Side-chain swaps in a minibinder against an archaeal UPF0033 protein

The starting design was a 71-residue helical minibinder, modelled with its first two helices against a UPF0033 domain-containing protein from Archaea. All structures and outcomes described here were predicted by computer, and none was measured at the bench.

Target sequence: MSESISEDGIISLDLVGFYCPIPIHETRRLLDKSEVGTIVKVICDDPETKHDMPALCNRLNVEIIKFEEKIGEFIYTIRK

Starting design: SAYLRRELRDFLEIMLAVAERVYKSEEDMIRRGKRDIEILFPEASPEERAEMYEELTRRAREFWRELARRQ

The two are predicted to dock like this:
């Protein structure tokens, strides 16, 4: 799993190949250390994240501003 | 170390919160949880990893005992 920052300041977290509970743990860790207003893009292939990611964001009072489902991947764009 | 104990606690809380949905059995939970610890904490010393495995195992046994009691 890897973390990178794009030229537009979006933090990408690549969690492909990891399964519950790792994707939620890593996403929470990143959001906890991020400043308010940070945009985070989380890329997963675990279908459990379709339940767990909204639940995490609701608990943290942050917004999923975009969700994309592609072949085998679930992509969550989150505003802290 | 205090850092590793805090990070493990946070991971185990999430693991327990999803456990009823995600794991098939106590054995499944322990086996997969140990693998996840290796992935999340590669810098842990052998002693630290052994302590993490013990805590994982304790929490998993407690969870499955409690689940059996509800039925």
């Amino acid at each position: 799993m890897s973390e990178s920052i794009s030229e537009d300041g979006i933090i990408s977290l690549d969690l492909v190949g990891f399964y519950c509970p790792i994707p939620i743990h890593e996403t929470r860790r990143l959001l906890d250390k991020s400043e308010v207003g940070t945009i985070v893009k989380v890329i997963c292939d675990d279908p459990e994240t379709k339940h767990d990611m909204p639940a995490l964001c609701n608990r943290l009072n942050v917004e999923i501003i975009k969700f994309e489902e592609k072949i085998g991947e679930f992509i969550y764009t989150i505003r802290k | 170390s205090a850092y590793l104990r805090r990070e493990l606690r946070d991971f185990l809380e999430i693991m327990l919160a999803v456990a009823e949905r995600v794991y098939k059995s106590e054995e499944d939970m322990i086996r997969r949880g140990k693998r996840d610890i290796e992935i999340l904490f590669p810098e842990a010393s052998p002693e630290e990893r052994a302590e993490m495995y013990e805590e994982l195992t304790r929490r998993a046994r407690e969870f499955w005992r409690e689940l059996a009691r509800r039925q």

On binder helix 1, F11 lay against the target's P21 and H25, I14 against I24 and H25, and V18 and V22 against C20. Binder R21 formed salt bridges with target E48 and D52 and rested on H51. From helix 2, D36, I39 and L40 gathered around target I22.

1. The first mutant was D10H+V18Q, in helix 1, where D10 had grazed target H25 and V18 had rested on target C20. It came out far behind the starting design in the prediction and could not be placed reliably on the target. A polar amide may have suited the nonpolar surface at C20 poorly, although neither swap was tested alone.

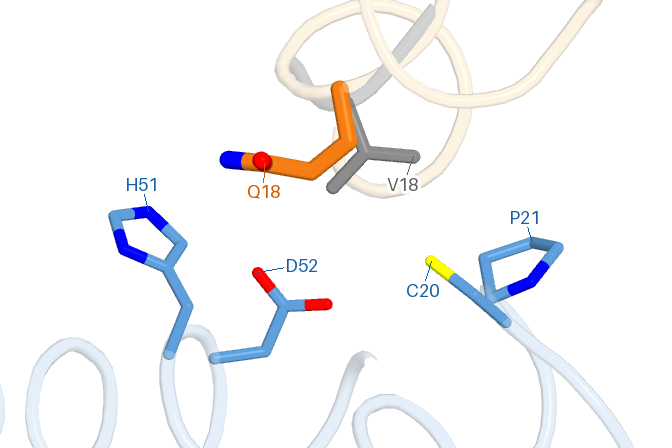
V18Q is overlaid on the earlier design's pose near target C20, P21, H51 and D52, with the old side chain gray, the new one orange and target residues blue. Throughout, dashed lines are the polar contacts of just the one model drawn; the discussion ignores those that don't recur across predictions.

2. V18K+Y53K replaced the valine on target C20 and a helix 3 tyrosine that had no lasting contact with the target. The modelled interface deteriorated sharply, leaving no dependable binding mode. The cost of burying a charge against C20 was a plausible cause.

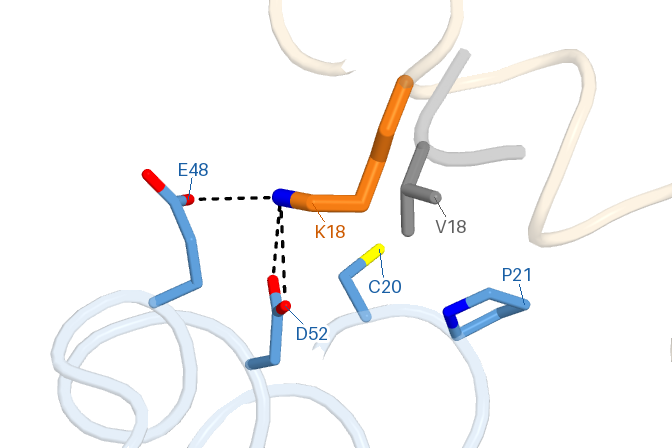
V18K is shown with target C20, P21, E48 and D52.

3. R21K+V22S changed the helix 1 arginine that bridged target E48 and D52, along with its neighbor on target C20. This mutant fell far behind in the prediction, and its position was uncertain. Lysine kept the charge but may have spanned two carboxylates less well than arginine's broad guanidinium group, while serine offered less nonpolar surface than valine.

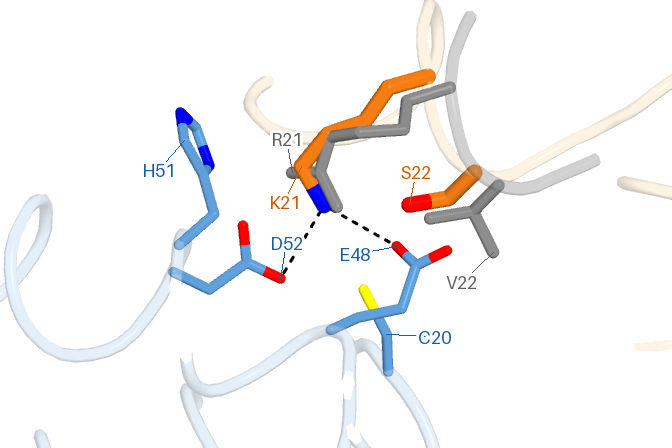
R21K+V22S is shown with target C20, E48, H51 and D52.

4. In helix 2, D36L+I39L altered two residues lying on target I22, of which I39 also touched target F18. The modelled interface deteriorated greatly, and no convincing arrangement emerged. Both new side chains were hydrophobic, suggesting that shape or the aspartate's polarity mattered here.

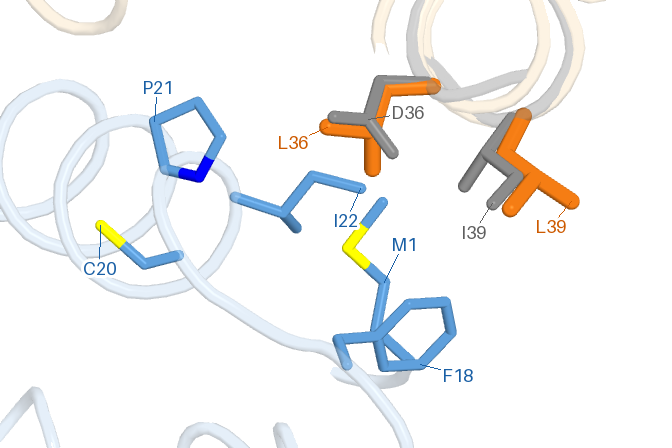
D36L+I39L is overlaid on the earlier design's pose near target M1, F18, C20, P21 and I22.

5. F11K+R21S exchanged the helix 1 ring on target P21 and H25 and the arginine paired with target E48 and D52. The prediction put this mutant far behind, without a reliable placement. Losing either the aromatic packing or the salt bridges could have been responsible.

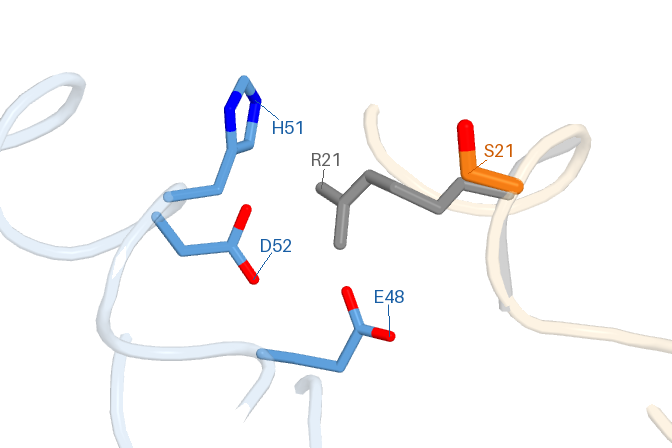
R21S is overlaid on the earlier design's pose near target E48, H51 and D52.

6. R32K replaced a helix 2 arginine that only brushed target C20. The modelled interface held about level, and the starting design remained the best design so far. K32 made no consistent target contact, while binder E7 gained a salt bridge to target R29. The arginine had apparently offered little that lysine could not.

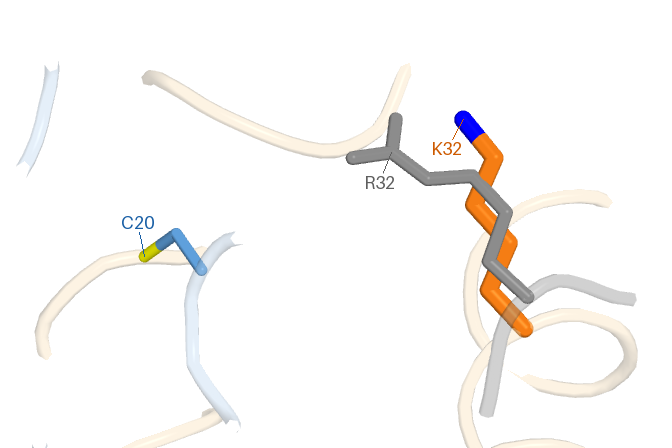
R32K is shown with target C20.

7. I39E put glutamate in place of the helix 2 isoleucine on target F18 and I22. The mutant came out behind in the prediction. E39 still touched both residues and also reached target M1, so the likely problem was chemical: a carboxylate among nonpolar side chains gives up water with little compensation.

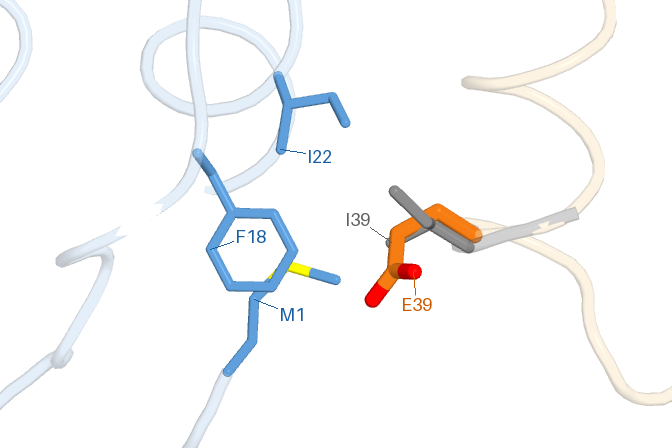
I39E is shown with target M1, F18 and I22.

8. F11N+V22A changed the helix 1 phenylalanine on target P21 and H25 and the valine on target C20. A large deterioration of the modelled interface followed, with no trustworthy docking. Both swaps removed hydrophobic bulk, which probably left this surface poorly covered.

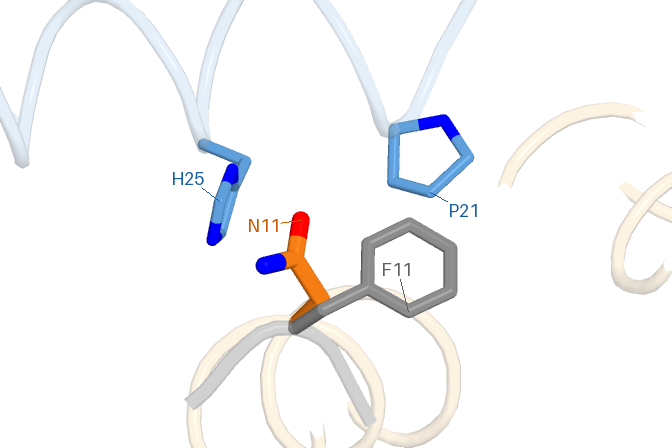
F11N is overlaid on the earlier design's pose near target P21 and H25.

9. D10L+V18M replaced the aspartate grazing target H25 and the valine on target C20. The modelled interface improved greatly, making this the best design so far. L10 lay against target R28, and M18 reached target C20, P21, I24 and D52. Binder R6 and E7 gained salt bridges to target D32 and R28, respectively, although R6 also approached the like-charged R28 and binder V22 left C20. Flexible, nonpolar methionine may have filled space that valine could not reach and that glutamine and lysine suited poorly, but the swaps' contributions were not separated.

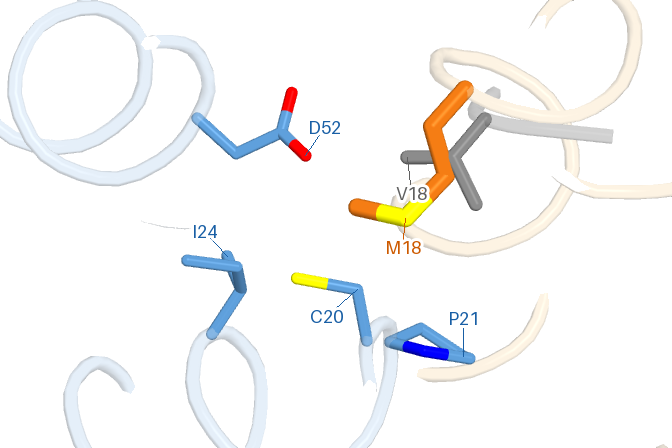
V18M is shown with target C20, P21, I24 and D52.

10. On that background, M15A+Y53K shortened a helix 1 methionine touching target P21 and replaced the helix 3 tyrosine outside the interface. The mutant came out ahead in the prediction, and both swaps were carried forward. A15 still touched P21, K53 had no steady partner on the target, binder V22 regained target C20, and binder E7 drew near the like-charged target D32. These contacts did not clearly explain the gain, but tolerance of Y53K pointed to V18K as the likelier liability in mutant 2.

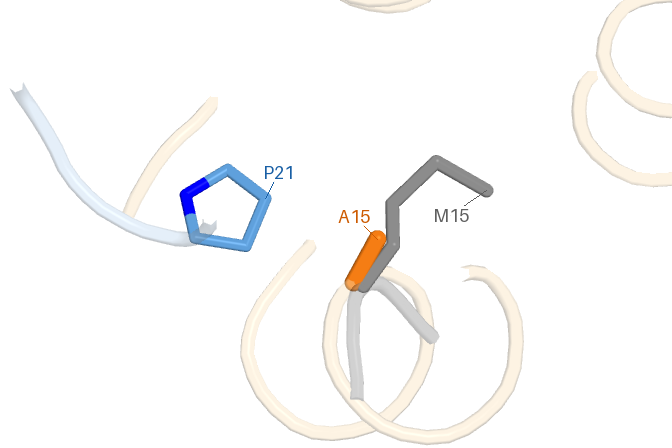
M15A is shown with target P21.

11. E7Q neutralized a helix 1 glutamate that paired with target R28 but also sat near target D32. The modelled interface deteriorated severely against the best design so far. Q7 made a backbone hydrogen bond with target H25 and leaned on R29. Binder L10 picked up H25, while binder V22 lost target C20 and E48. The salt bridge had probably been worth more than any relief from repulsion.

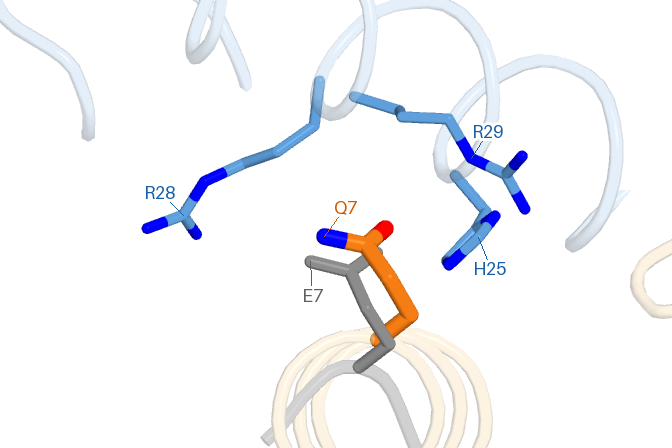
E7Q is shown with target H25, R28 and R29.

12. R21K+R32V swapped two binder arginines, one bridging target E48 and D52 and the other skimming target C20. This mutant landed far behind in the prediction, with no settled position. Suspicion again fell on lysine at position 21, though valine, a relatively poor helix former, might also have disturbed helix 2.

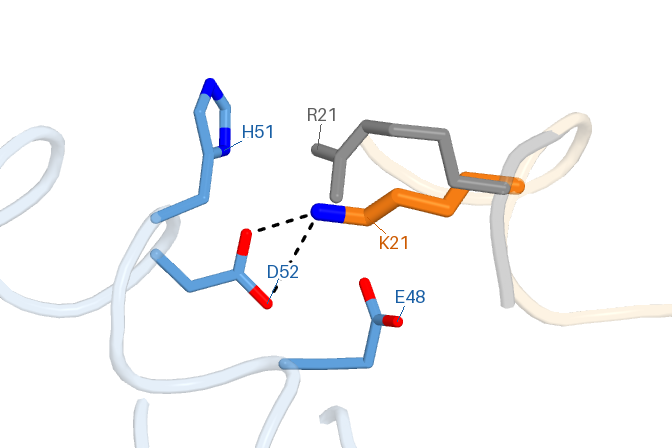
R21K is shown with target E48, H51 and D52.

13. L10V+R21K combined the same swap opposite target E48 and D52 with a shortening of the leucine on target R28. The modelled interface deteriorated steeply, and its contacts could not be assigned with confidence. Every mutant carrying R21K had fared similarly, suggesting that positive charge alone was insufficient, although that swap was never isolated.

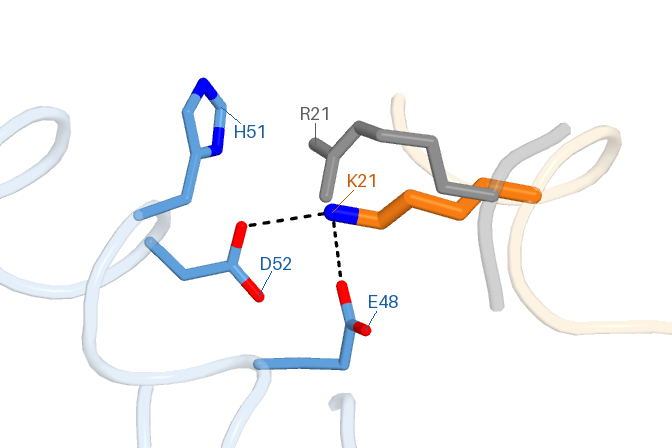
R21K is shown beside target E48, H51 and D52.

14. R6Y replaced an arginine early in helix 1 that paired with target D32 while lying near target R28. The mutant came out far behind in the prediction. Y6 made only glancing contact with D32, and binder E7 lost its salt bridge to R28 as well as its proximity to D32. The tyrosine appeared to have disrupted a connected set of charge pairs.

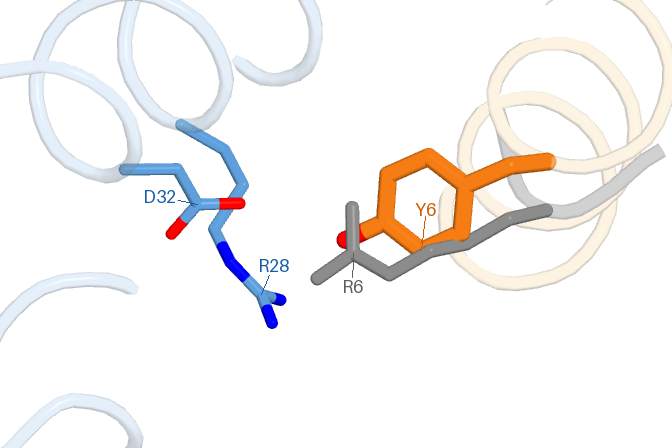
R6Y is shown with target R28 and D32.

15. L10W placed tryptophan where the helix 1 leucine had rested on target R28. The modelled interface improved, and this became the best design so far. W10 kept R28 and extended to target R59 and L60. Binder E13 gained a salt bridge to R59 and the binder's loop residue F41 met target H25, while binder V22 left target C20. The broad indole ring probably covered surface beyond leucine's reach.

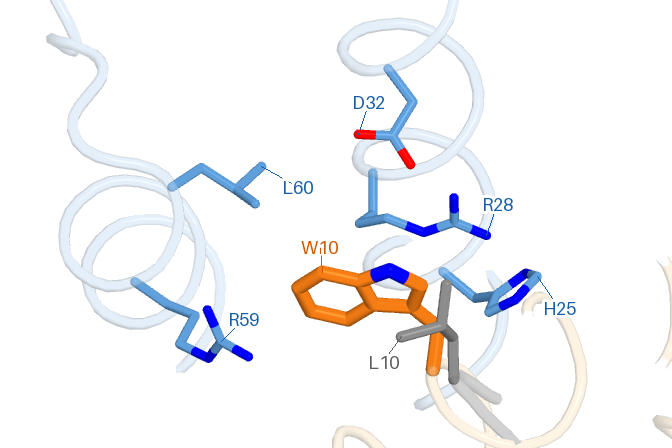
L10W is shown with target H25, R28, D32, R59 and L60.

16. R6S+L40Q changed the arginine paired with target D32 and a helix 2 leucine lying on target I22 and E26. The prediction placed this mutant behind. Q40 kept those contacts and a backbone hydrogen bond to target R29, and added hydrogen bonds to target H25 and E26. However, S6 found no lasting partner and binder F41 lost H25. The added bonds seemingly did not repay the lost salt bridge and packing.

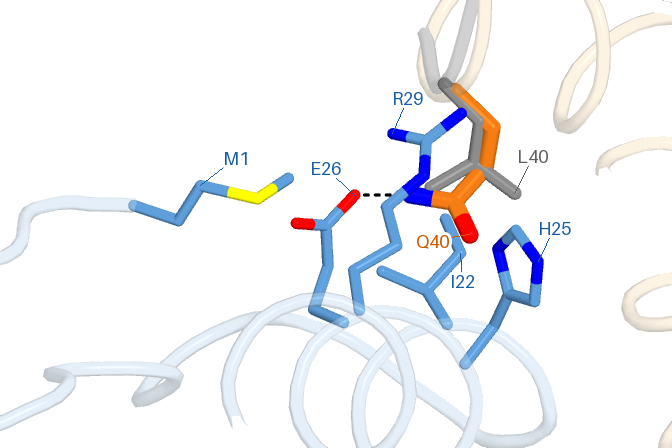
L40Q is shown with target M1, I22, H25, E26 and R29.

17. R6K exchanged the same arginine, beside target D32 and R28, for lysine. The mutant came out about even in the prediction and was not adopted. K6 retained the salt bridge to D32 and no longer crowded R28. Taken with the tyrosine and serine swaps, this suggested that position 6 chiefly needed a positive charge.

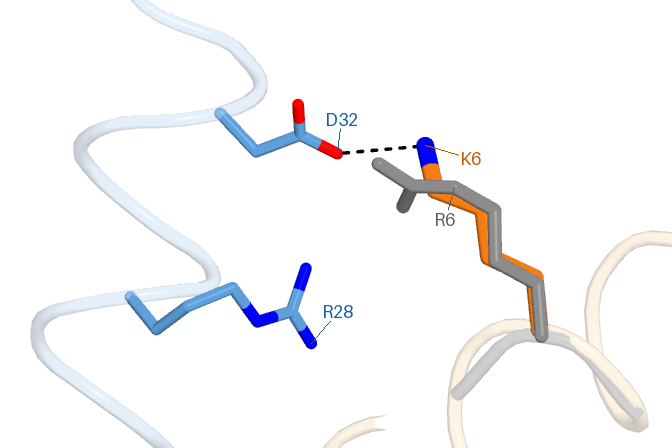
R6K is shown with target R28 and D32.

The best design overall was mutant 15, which carried D10W+M15A+V18M+Y53K relative to the start. It came out far ahead of the starting design in the prediction, with a confidently modelled interface.

Final design: SAYLRRELRWFLEIALAMAERVYKSEEDMIRRGKRDIEILFPEASPEERAEMKEELTRRAREFWRELARRQ

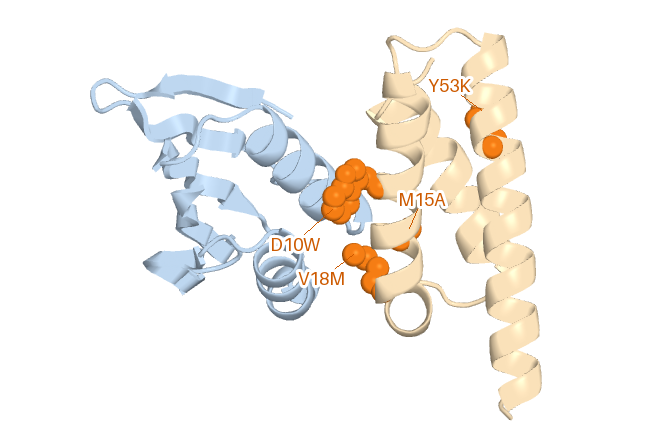
The final complex is shown with the target pale blue, the binder pale orange and side chains that differ from the start as orange spheres.

Against this target, the predictions favored a hydrophobic center flanked by charge pairs. Binder F11, I14 and a long, nonpolar M18 covered the target surface formed by C20, P21, I24 and H25, with alanine sufficient at position 15. Binder D36, I39 and L40 surrounded target I22, and a large aromatic residue at binder position 10 extended coverage to target R28, R59 and L60. On one flank, the predictions appeared to favor arginine specifically at binder position 21, opposite target E48 and D52. On the other, they favored glutamate at position 7 for target R28 and R29, and arginine or lysine at position 6 for target D32, with binder E13 also pairing with target R59.

Single swaps argued against neutralizing binder E7, placing tyrosine at position 6 or putting an acid at position 39. Less certainly, because the evidence came from paired swaps, the predictions disfavored polar residues at positions 11 and 18, replacement of R21, and leucines at both 36 and 39.